# A nanobody against an acyl-CoA thioester hydrolase

The target is an acyl-CoA thioester hydrolase, an enzyme that cleaves fatty acyl groups from coenzyme A. Its site combines an exposed strand and loop with a neighboring helix near the C-terminus.

Target sequence: MTFTYQVLVRWSDIDSYDHVNNVRYFDYLQEARIAFLSQLMDTTGDYFARYPCVLVSQTVDYLRPILLRHPPYDVDVWVQSVGTTSYTLGSRIVDRSGESEDVYAKAESVIVAVDGRTHAKRVLGDVERAALVQQVAAT

Starting nanobody: EVQLVESGGGQVETGGSLRLSCQASGSLPGDSVVAWFRQRPGKEREFVATIPVKGDSTTYGSSVKGRFTISRDNAKSTVYLQMNSLKPEDTAVYYCYASDPRNTSWGQGTQVTVSS

In silico complex, binder last:
Amino acid sequence: MTFTYQVLVRWSDIDSYDHVNNVRYFDYLQEARIAFLSQLMDTTGDYFARYPCVLVSQTVDYLRPILLRHPPYDVDVWVQSVGTTSYTLGSRIVDRSGESEDVYAKAESVIVAVDGRTHAKRVLGDVERAALVQQVAAT
Amino acid sequence: EVQLVESGGGQVETGGSLRLSCQASGSLPGDSVVAWFRQRPGKEREFVATIPVKGDSTTYGSSVKGRFTISRDNAKSTVYLQMNSLKPEDTAVYYCYASDPRNTSWGQGTQVTVSS
């Protein structure tokens, strides 16, 4: 199951080469991830308070430069794998305004469940685990 | 990557029982999660049940809760699904799933057919 979040490129995201600065891709990915997890955990943007977690590793492949334009880009997010205390999300930034999909970036993000007070690693709760497992991308 | 092979599917009458097995090709890591999914005719694949490799915390899809039980035998690297009180709407291909933080594996599926 794939979740899609729309991102509007802002004027301030553009660097001196007329492209979105590579650091801003992390912002787009973060906003999409928060929206995905909030919807998945049935919270209205407050999932972190109820299901504290941290990003511990993220890789981004920069495939095409993102440009300032009117139509938004799509950020797809899906669950790649689920463990007992952590999980991996897959993401990609795509343009769907034409007849085909053009992929601009791909990412993998490793998320670890933590206790909100101590920040120690915790086992995913039953609700969290079931929600994540239910969203695992089918073949 | 761990390979998964389901078995135990077949035909059974309404109200009957079946037990599905899923054999993993090797030991599942302790931080793994195992699950069963199914795909009913003309429907998308749907979640049935999940259990972590370590711990006994089980969760079920609403349509099977109270009738199906997921379990595992870590020494045999095997995951089970006990299906009781079967209904025609339980007719589906059942898929075994296993994952850890980095890897996901799916079985090829086993057919369960529940006759009226």
């Amino acid at each position: 199951m794939t979740f899609t979040y729309q991102v509007l490129v802002r004027w301030s995201d553009i660097d001196s080469y007329d492209h979105v600065n590579n650091v801003r891709y992390f912002d787009y990915l973060q906003e999409a991830r928060i929206a995905f997890l909030s919807q998945l955990m049935d919270t209205t943007g407050d999932y972190f308070a109820r299901y504290p977690c941290v990003l511990v590793s993220q890789t981004v492949d920069y495939l095409r430069p993102i440009l300032l334009r009117h139509p938004p880009y799509d950020v797809d997010v899906w669950v790649q794998s689920v463990g007992t205390t952590s999980y991996t999300l897959g993401s990609r930034i795509v343009d769907r305004s034409g007849e085909s999909e053009d992929v601009y970036a791909k990412a993998e993000s490793v998320i670890v469940a933590v206790d909100g007070r101590t920040h120690a690693k915790r086992v995913l709760g039953d609700v969290e685990r079931a929600a994540l497992v239910q969203q695992v991308a089918a073949t | 990557e761990v390979q998964l092979v389901e078995s135990g599917g077949g035909q059974v009458e309404t109200g009957g029982s079946l037990r599905l097995s899923c054999q993993a090709s090797g030991s599942l890591p302790g931080d793994s999660v195992v699950a069963w999914f199914r795909q009913r005719p003309g429907k998308e694949r749907e979640f049935v049940a999940t259990i972590p490799v370590k711990g006994d915390s089980t969760t079920y899809g609403s349509s099977v809760k109270g009738r199906f039980t997921i379990s595992r035998d870590n020494a045999k690297s095997t995951v089970y699904l006990q299906m009781n009180s079967l209904k025609p709407e339980d007719t589906a291909v059942y898929y075994c799933y296993a994952s850890d933080p980095r890897n996901t594996s799916w079985g090829q599926g086993t057919q369960v057919t529940v006759s009226s």

All structures here are modelled, and all outcomes are computed from those models rather than measured. Numbering runs sequentially along each chain, not by an antibody scheme. Each variant carries swaps in the binder and is compared with the template, the best design so far.

## CDR1 and the target's loop

The binder's Val33 nestles against target Val82, Gly83, Thr84 and Arg129, while its Asn103 grazes target Ser81. For the variant with Val33 to Ala and Asn103 to Met, the predicted strength of binding shrinks sharply. No reliable pose emerges. Alanine may leave the space between loop and helix underfilled, though the methionine could also contribute.

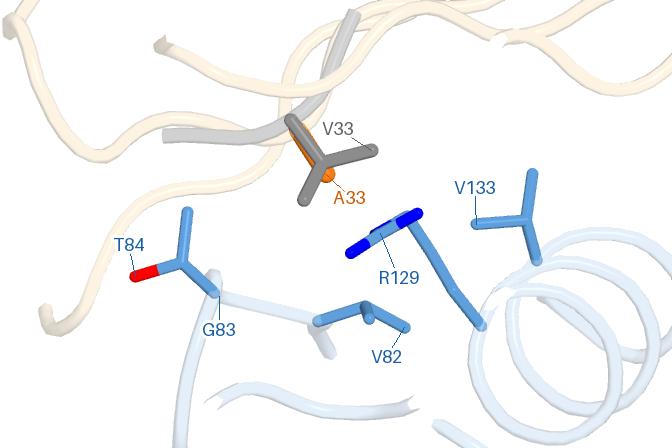
Val33 to Ala, overlaid on the template's pose near target Val82, Gly83, Thr84 and Arg129, with the old side chain gray, the new one orange and target residues blue. In every panel, a dashed line is a polar contact in that particular model; the discussion ignores those that don't recur across predictions.

Let's talk about Asp31 to Glu, Val33 to Glu and Arg102 to Ser. Besides Val33's contacts, the template has a backbone hydrogen bond from Asp31 to target Thr84, and Arg102 brushes target Ser81. The combination is predicted to hurt binding badly, and the model finds no convincing placement. Burying a charge in Val33's largely nonpolar niche is a plausible cause.

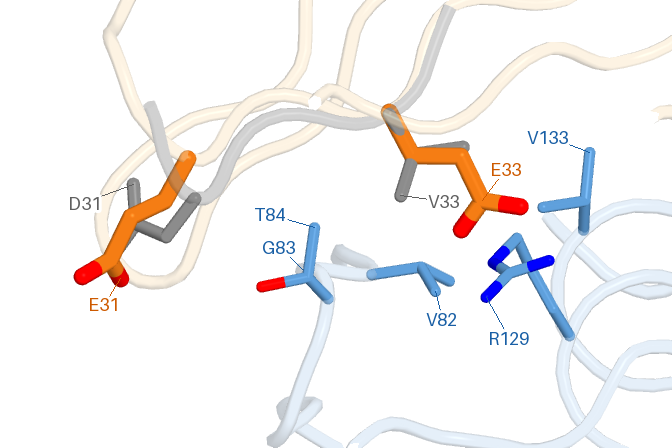
Val33 to Glu and Asp31 to Glu, overlaid on the template's pose near target Val82, Thr84 and Arg129.

Val33 to Ile comes with Pro101 to Asp, replacing a proline that rests on target Gly83 and Ser86 and makes backbone hydrogen bonds to target Ser81 and Thr88. This binder is a predicted hit comparable to the template, which stays. Ile33 still touches Val82 and Arg129, and Asp101 hydrogen-bonds along the target loop from Thr84 to Ser86. Those gains may be offset by lost bonds from binder Asp31, Ser57 and the old proline.

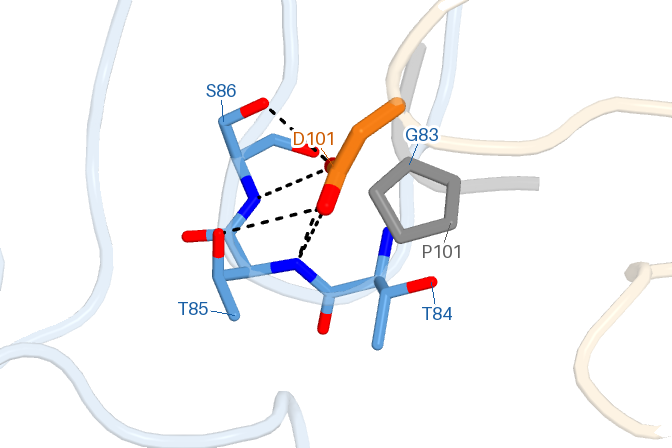
Pro101 to Asp beside target Gly83, Thr84, Thr85 and Ser86, with the old binder overlaid on the new pose.

## CDR3 and the exposed strand

Binder Asp100 bonds through its backbone to target Ser81, and Thr104 bonds to the backbone of target Gln80. Summary for Asp100 to Met with Thr104 to His: a predicted setback. Both bonds survive and others form, but binder Val33 slips off target Thr84 and Pro101 off target Ser86. The bulkier residues may disturb how the loops sit.

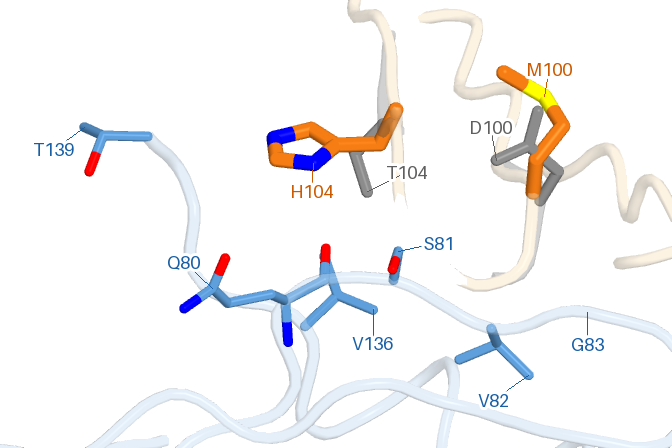
Asp100 to Met and Thr104 to His near target Gln80, Ser81 and Val82.

Binder Pro52 leans on target Arg129, Tyr97 covers target Val136, and Asp100 holds the strand. For the variant with Pro52 to Arg, Tyr97 to Asp and Asp100 to Glu, the predicted affinity declines steeply. Its pose is unresolved. Arginine facing arginine and a carboxylate facing valine are both poor matches, but their effects cannot be separated.

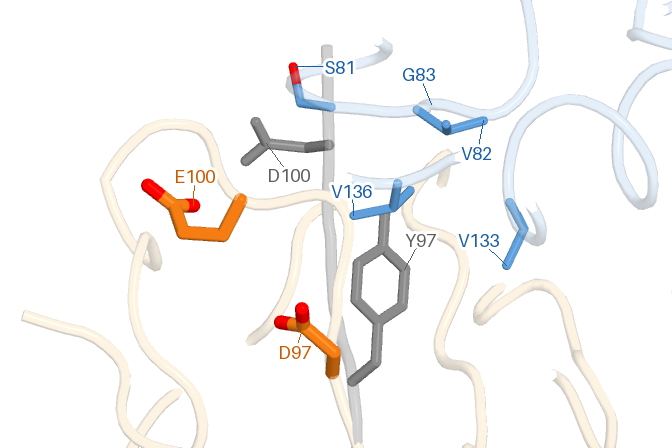
Tyr97 to Asp and Asp100 to Glu, overlaid on the template's pose near target Ser81, Val82 and Val136.

Binder Thr58 only skims target Asp126, while Thr104 has its bond to target Gln80. Introduce Thr58 to Gln and Thr104 to Asn, and what you get is an improvement in predicted binding. Both swaps enter the template. Asn104 keeps the bond, Gln58 has no lasting contact, and binder Phe37 now reaches target Val136. These modest changes do not clearly explain the gain.

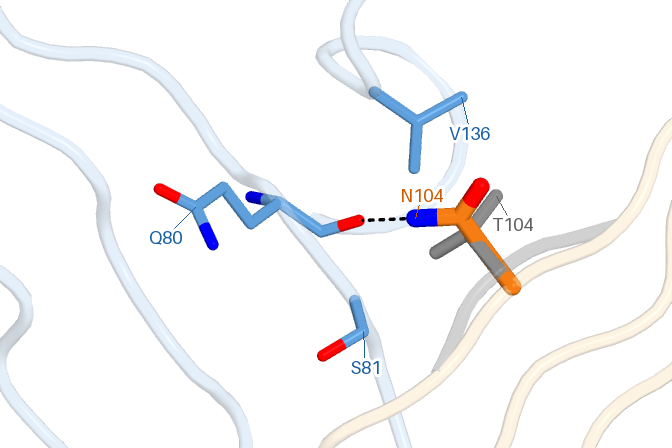
Thr104 to Asn near target Gln80, Ser81 and Val136.

## Between strand and helix

Binder Thr59 sits against Ala130 on the target helix, while Asp100 bonds to the strand. For the variant with Thr59 to Arg and Asp100 to Arg, the computed strength of binding shrinks greatly. Arg59 adds contact with target Ala131 and a hydrogen bond to target Gln134, but Arg100 loses the Ser81 bond and scarcely reaches target Val82. Extra helix contact apparently cannot make up for a loosened strand.

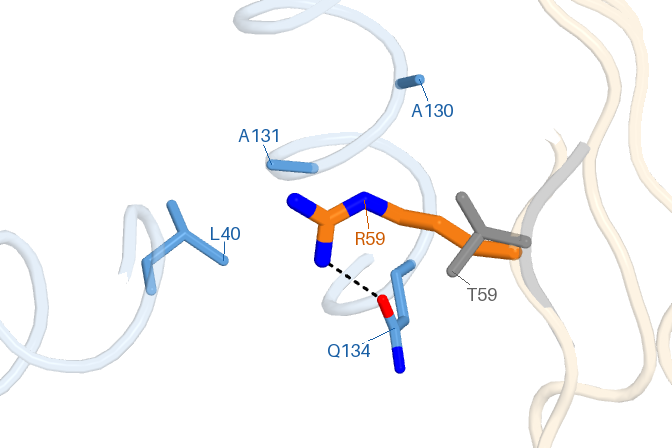
Thr59 to Arg near target Ala130, Ala131 and Gln134, with the old binder overlaid on the new pose.

Let's talk about Val33 to Pro and Ser57 to Ile. In this template, Val33 touches target Val82, Gly83 and Arg129, and Ser57 hydrogen-bonds to target Asp126. The pair is expected to hurt binding severely, and no dependable pose is found. Proline may distort the CDR1 backbone, and isoleucine cannot replace serine's hydroxyl.

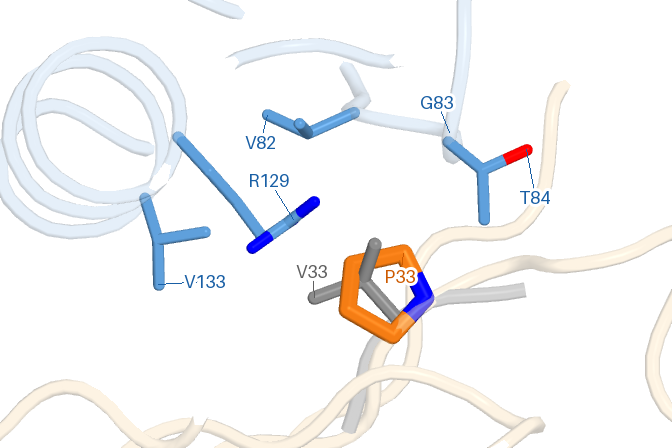
Val33 to Pro, overlaid on the template's pose near target Val82, Gly83 and Arg129.

Val33 to Ile returns with Pro101 to Glu, altering the valine in the niche and the proline bonded to target Ser81 and Thr88. This binder is a stronger predicted hit and becomes the template. Ile33 touches Val82 and Gly83. Glu101 keeps proline's bonds, hydrogen-bonds to target Ser86, reaches target Val110 and pairs backbones with Thr88, although binder Phe37 and Trp106 leave target Val136.

Unlike proline, glutamate has a backbone NH to donate, and it reaches farther than aspartate. That may explain the gain, though the earlier Asp101 variant used a different template.

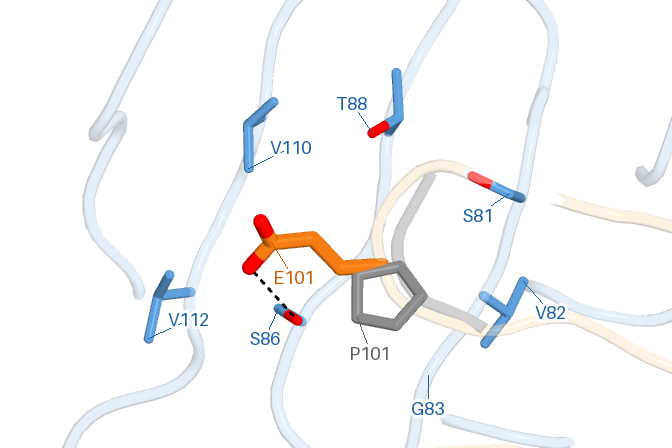
Pro101 to Glu among target Ser81, Ser86, Thr88 and Val110.

Binder Ser32 lightly touches target Thr84, and Ser57 bonds to target Asp126. Summary for Ser32 to Pro with Ser57 to Lys: a computed setback. Pro32 makes no stable contact, and Lys57 lies against Asp126 without hydrogen bonding, despite their opposite charges. Binder Glu101 also loses its Ser86 bond and Val110 contact, suggesting that the disturbance spreads across the interface.

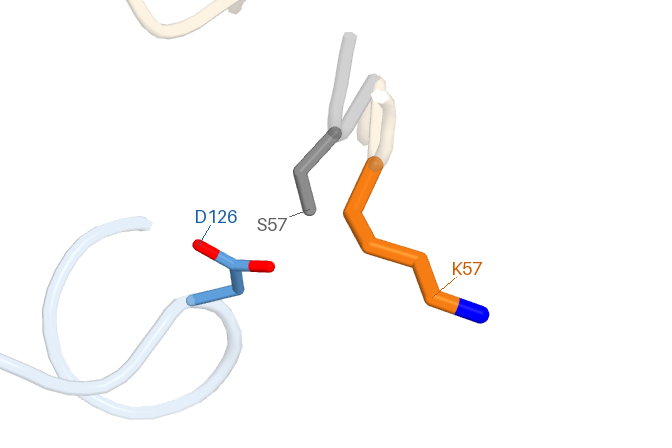
Ser57 to Lys beside target Asp126, with the old binder overlaid on the new pose.

Binder Gly30 grazes target Thr84, Gly55 has no regular partner, and Asn103 brushes target Ser81. For the variant with Gly30 to Asp, Gly55 to Tyr and Asn103 to Asp, the predicted affinity holds steady, so the template stays. Asp30 remains peripheral, while Tyr55 lies across target Thr84 and Val123. Asp103 gains a backbone bond to Ser81, but binder Glu101 loses its own, along with its Thr88 backbone pairing. Gains and losses may cancel.

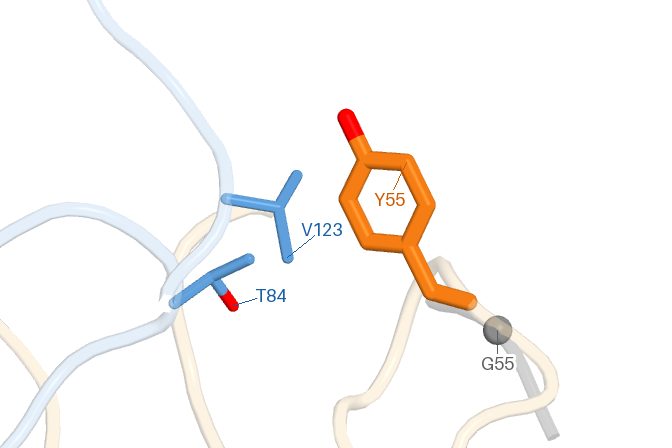
Gly55 to Tyr beside target Thr84 and Val123.

Binder Tyr97 covers target Val136, and Ser99 sits against target Ser81 while bonding to the Val82 backbone. Introduce Tyr97 to Trp and Ser99 to Thr, and what you get is a decline in predicted binding. Trp97 extends to target Val133, and Thr99 keeps the bond but shifts its packing to Val82. The contacts give no clear reason, though crowding is possible.

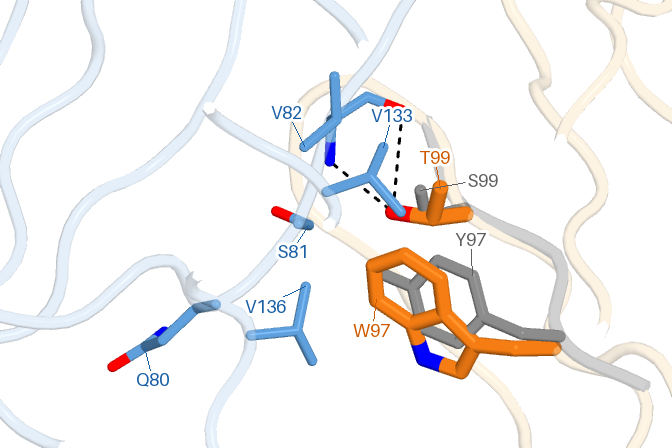
Tyr97 to Trp and Ser99 to Thr near target Ser81, Val82, Val133 and Val136.

Binder Ala35 just reaches target Val133, and Ser99 fits close to the strand. For the variant with Ala35 to Leu and Ser99 to Arg, the modelled strength of binding shrinks drastically. No trustworthy pose results. Both side chains grow considerably, probably beyond the room available.

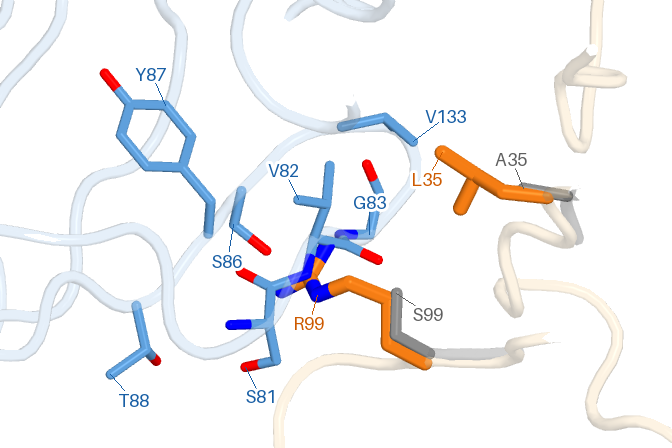
Ser99 to Arg and Ala35 to Leu, overlaid on the template's pose near target Ser81, Val82 and Val133.

## CDR2 and the start of the helix

Let's talk about Gly30 to Asp, Gly55 to Tyr and Ser57 to Gly. The old glycines contribute little contact, while Ser57 bonds to target Asp126. The set is predicted to help binding, and all three swaps join the template. Asp30 stays marginal, Tyr55 again covers target Thr84 and Val123, and Gly57 bonds through its backbone to target Arg129.

Compared with the earlier Tyr55 variant, this one has Gly57 and retains Asn103. Either difference could matter: glycine may let CDR2 settle closer, while asparagine may preserve Glu101's strand bonds.

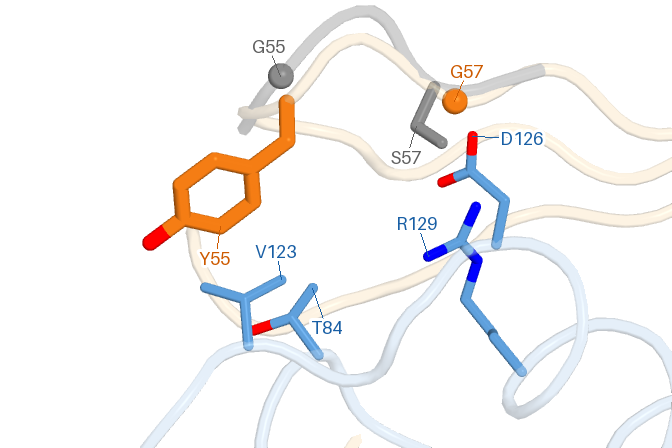
Ser57 to Gly and Gly55 to Tyr near target Thr84, Val123, Asp126 and Arg129.

Next come Gly57 to His, at that Arg129 bond, and Arg102 to Leu, at a residue skimming target Ser57, Ser81, Thr88 and Val110. This binder is a weaker predicted hit than the template. His57 keeps the bond and adds contact with target Val123, while Leu102 remains loosely engaged. Binder Glu101 loses its backbone pairing with Thr88, which may outweigh the new contacts.

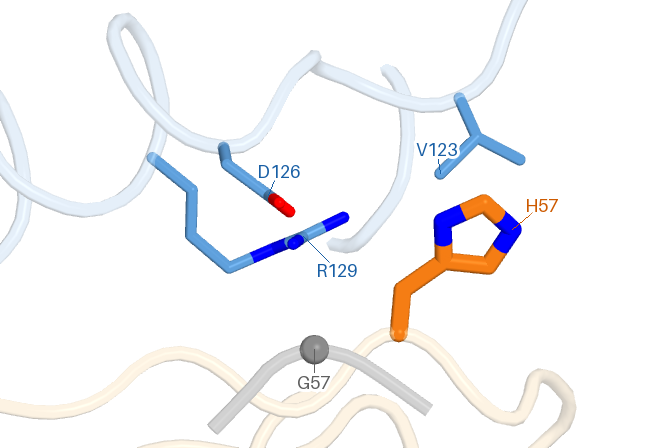
Gly57 to His near target Val123, Asp126 and Arg129.

## CDR2 and CDR3 across the site

Binder Tyr55 covers target Thr84 and Val123, and Asp100 now makes backbone bonds to target Ser81, Val82 and Gly83. Summary for Tyr55 to Thr with Asp100 to Tyr: a large predicted setback. Neither new residue holds a contact, and binder Glu101 loses its hold on target Ser86 and its Thr88 backbone pairing. Threonine seems too short for the patch, and Tyr100 may displace CDR3.

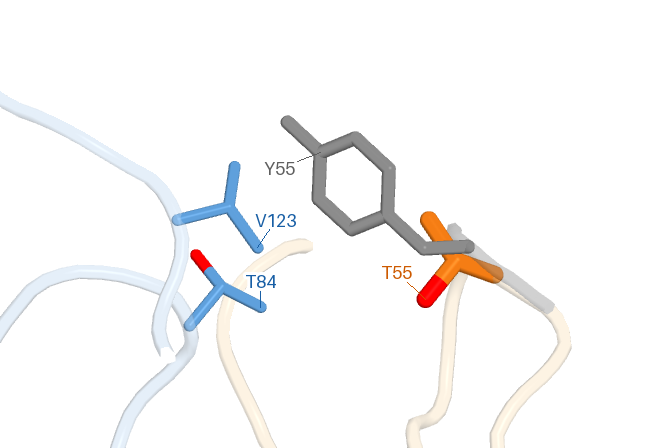
Tyr55 to Thr near target Thr84 and Val123.

Binder Asp31 pairs backbones with target Thr84, alongside Asp100's strand bonds. For the variant with Asp31 to Ser and Asp100 to Phe, the predicted affinity declines heavily. Ser31 preserves its bond, but Phe100 only grazes target Ser81 and Val82. Binder Gly57's Arg129 bond and Glu101's Thr88 pairing also vanish. Phenylalanine is the likelier cause, perhaps because aspartate supports the loop shape these bonds need.

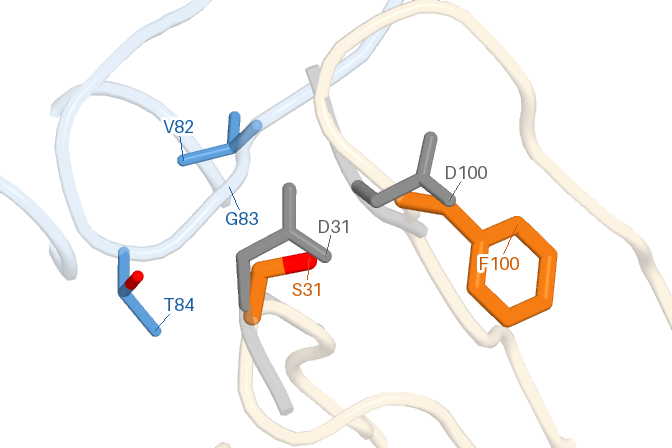
Asp100 to Phe and Asp31 to Ser near target Val82, Gly83 and Thr84.

Binder Thr59 rests on target Ala130, Tyr97 covers target Val136, and Asn103 brushes target Ser81. Introduce Thr59 to Met, Tyr97 to Ile and Asn103 to Gln, and what you get is a steep decline in predicted binding. Met59 spreads onto target Asp126 and Arg129, Ile97 keeps Val136, and Gln103 gains a backbone bond to Ser81. However, binder Ile33 leaves target Val82, Phe37 leaves target Val133 and Ser99 leaves Ser81, suggesting a poorer central fit.

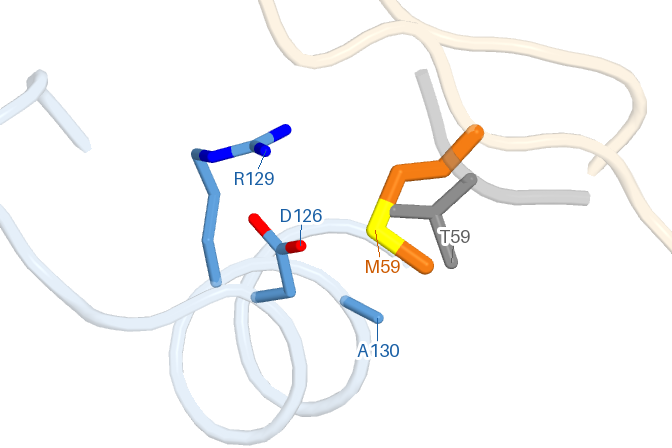
Thr59 to Met beside target Asp126, Arg129 and Ala130.

## The whole interface

The best design carries Asp30, Ile33, Tyr55, Gly57, Gln58, Glu101 and Asn104. It is predicted to bind far better than the starting nanobody, with a confidently modelled interface.

Final sequence: EVQLVESGGGQVETGGSLRLSCQASGSLPDDSIVAWFRQRPGKEREFVATIPVKYDGQTYGSSVKGRFTISRDNAKSTVYLQMNSLKPEDTAVYYCYASDERNNSWGQGTQVTVSS

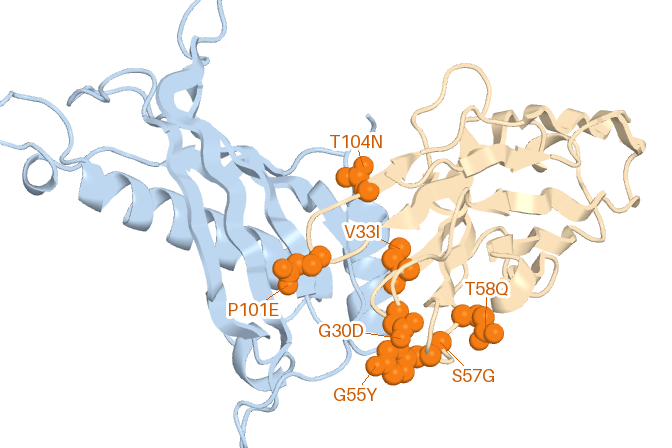
The final complex, with the target pale blue, the binder pale orange and side chains that differ from the start as orange spheres.

Because the swaps come in groups, individual preferences are inferences. The predictions favor a CDR3 that hydrogen-bonds closely along the target strand from Gln80 to Gly83 and across to Ser86 and Thr88. In the binder, that means a small Ser99, aspartate at 100, glutamate at 101 and a compact polar residue at 104.

They also favor a branched hydrophobic residue at binder position 33 against target Val82, an aromatic at 55 over target Thr84 and Val123, and glycine at 57 beside target Arg129. Binder Asp31 supplies a backbone bond to Thr84. Along the target helix, binder Pro52 and Thr59 meet Arg129 and Ala130, while the rings of Phe37, Phe47 and Tyr97 cover Val133, Gln134 and Val136. Binder Arg45 and Trp106 engage the target's tail.

The changes to avoid are shrinking, charging or placing proline at binder position 33, replacing Asp100 or Tyr97, and enlarging residues 57, 59 or 99. Every variant with one of these fares worse in the predictions. Added contacts appear most useful when the strand bonds and central packing stay intact.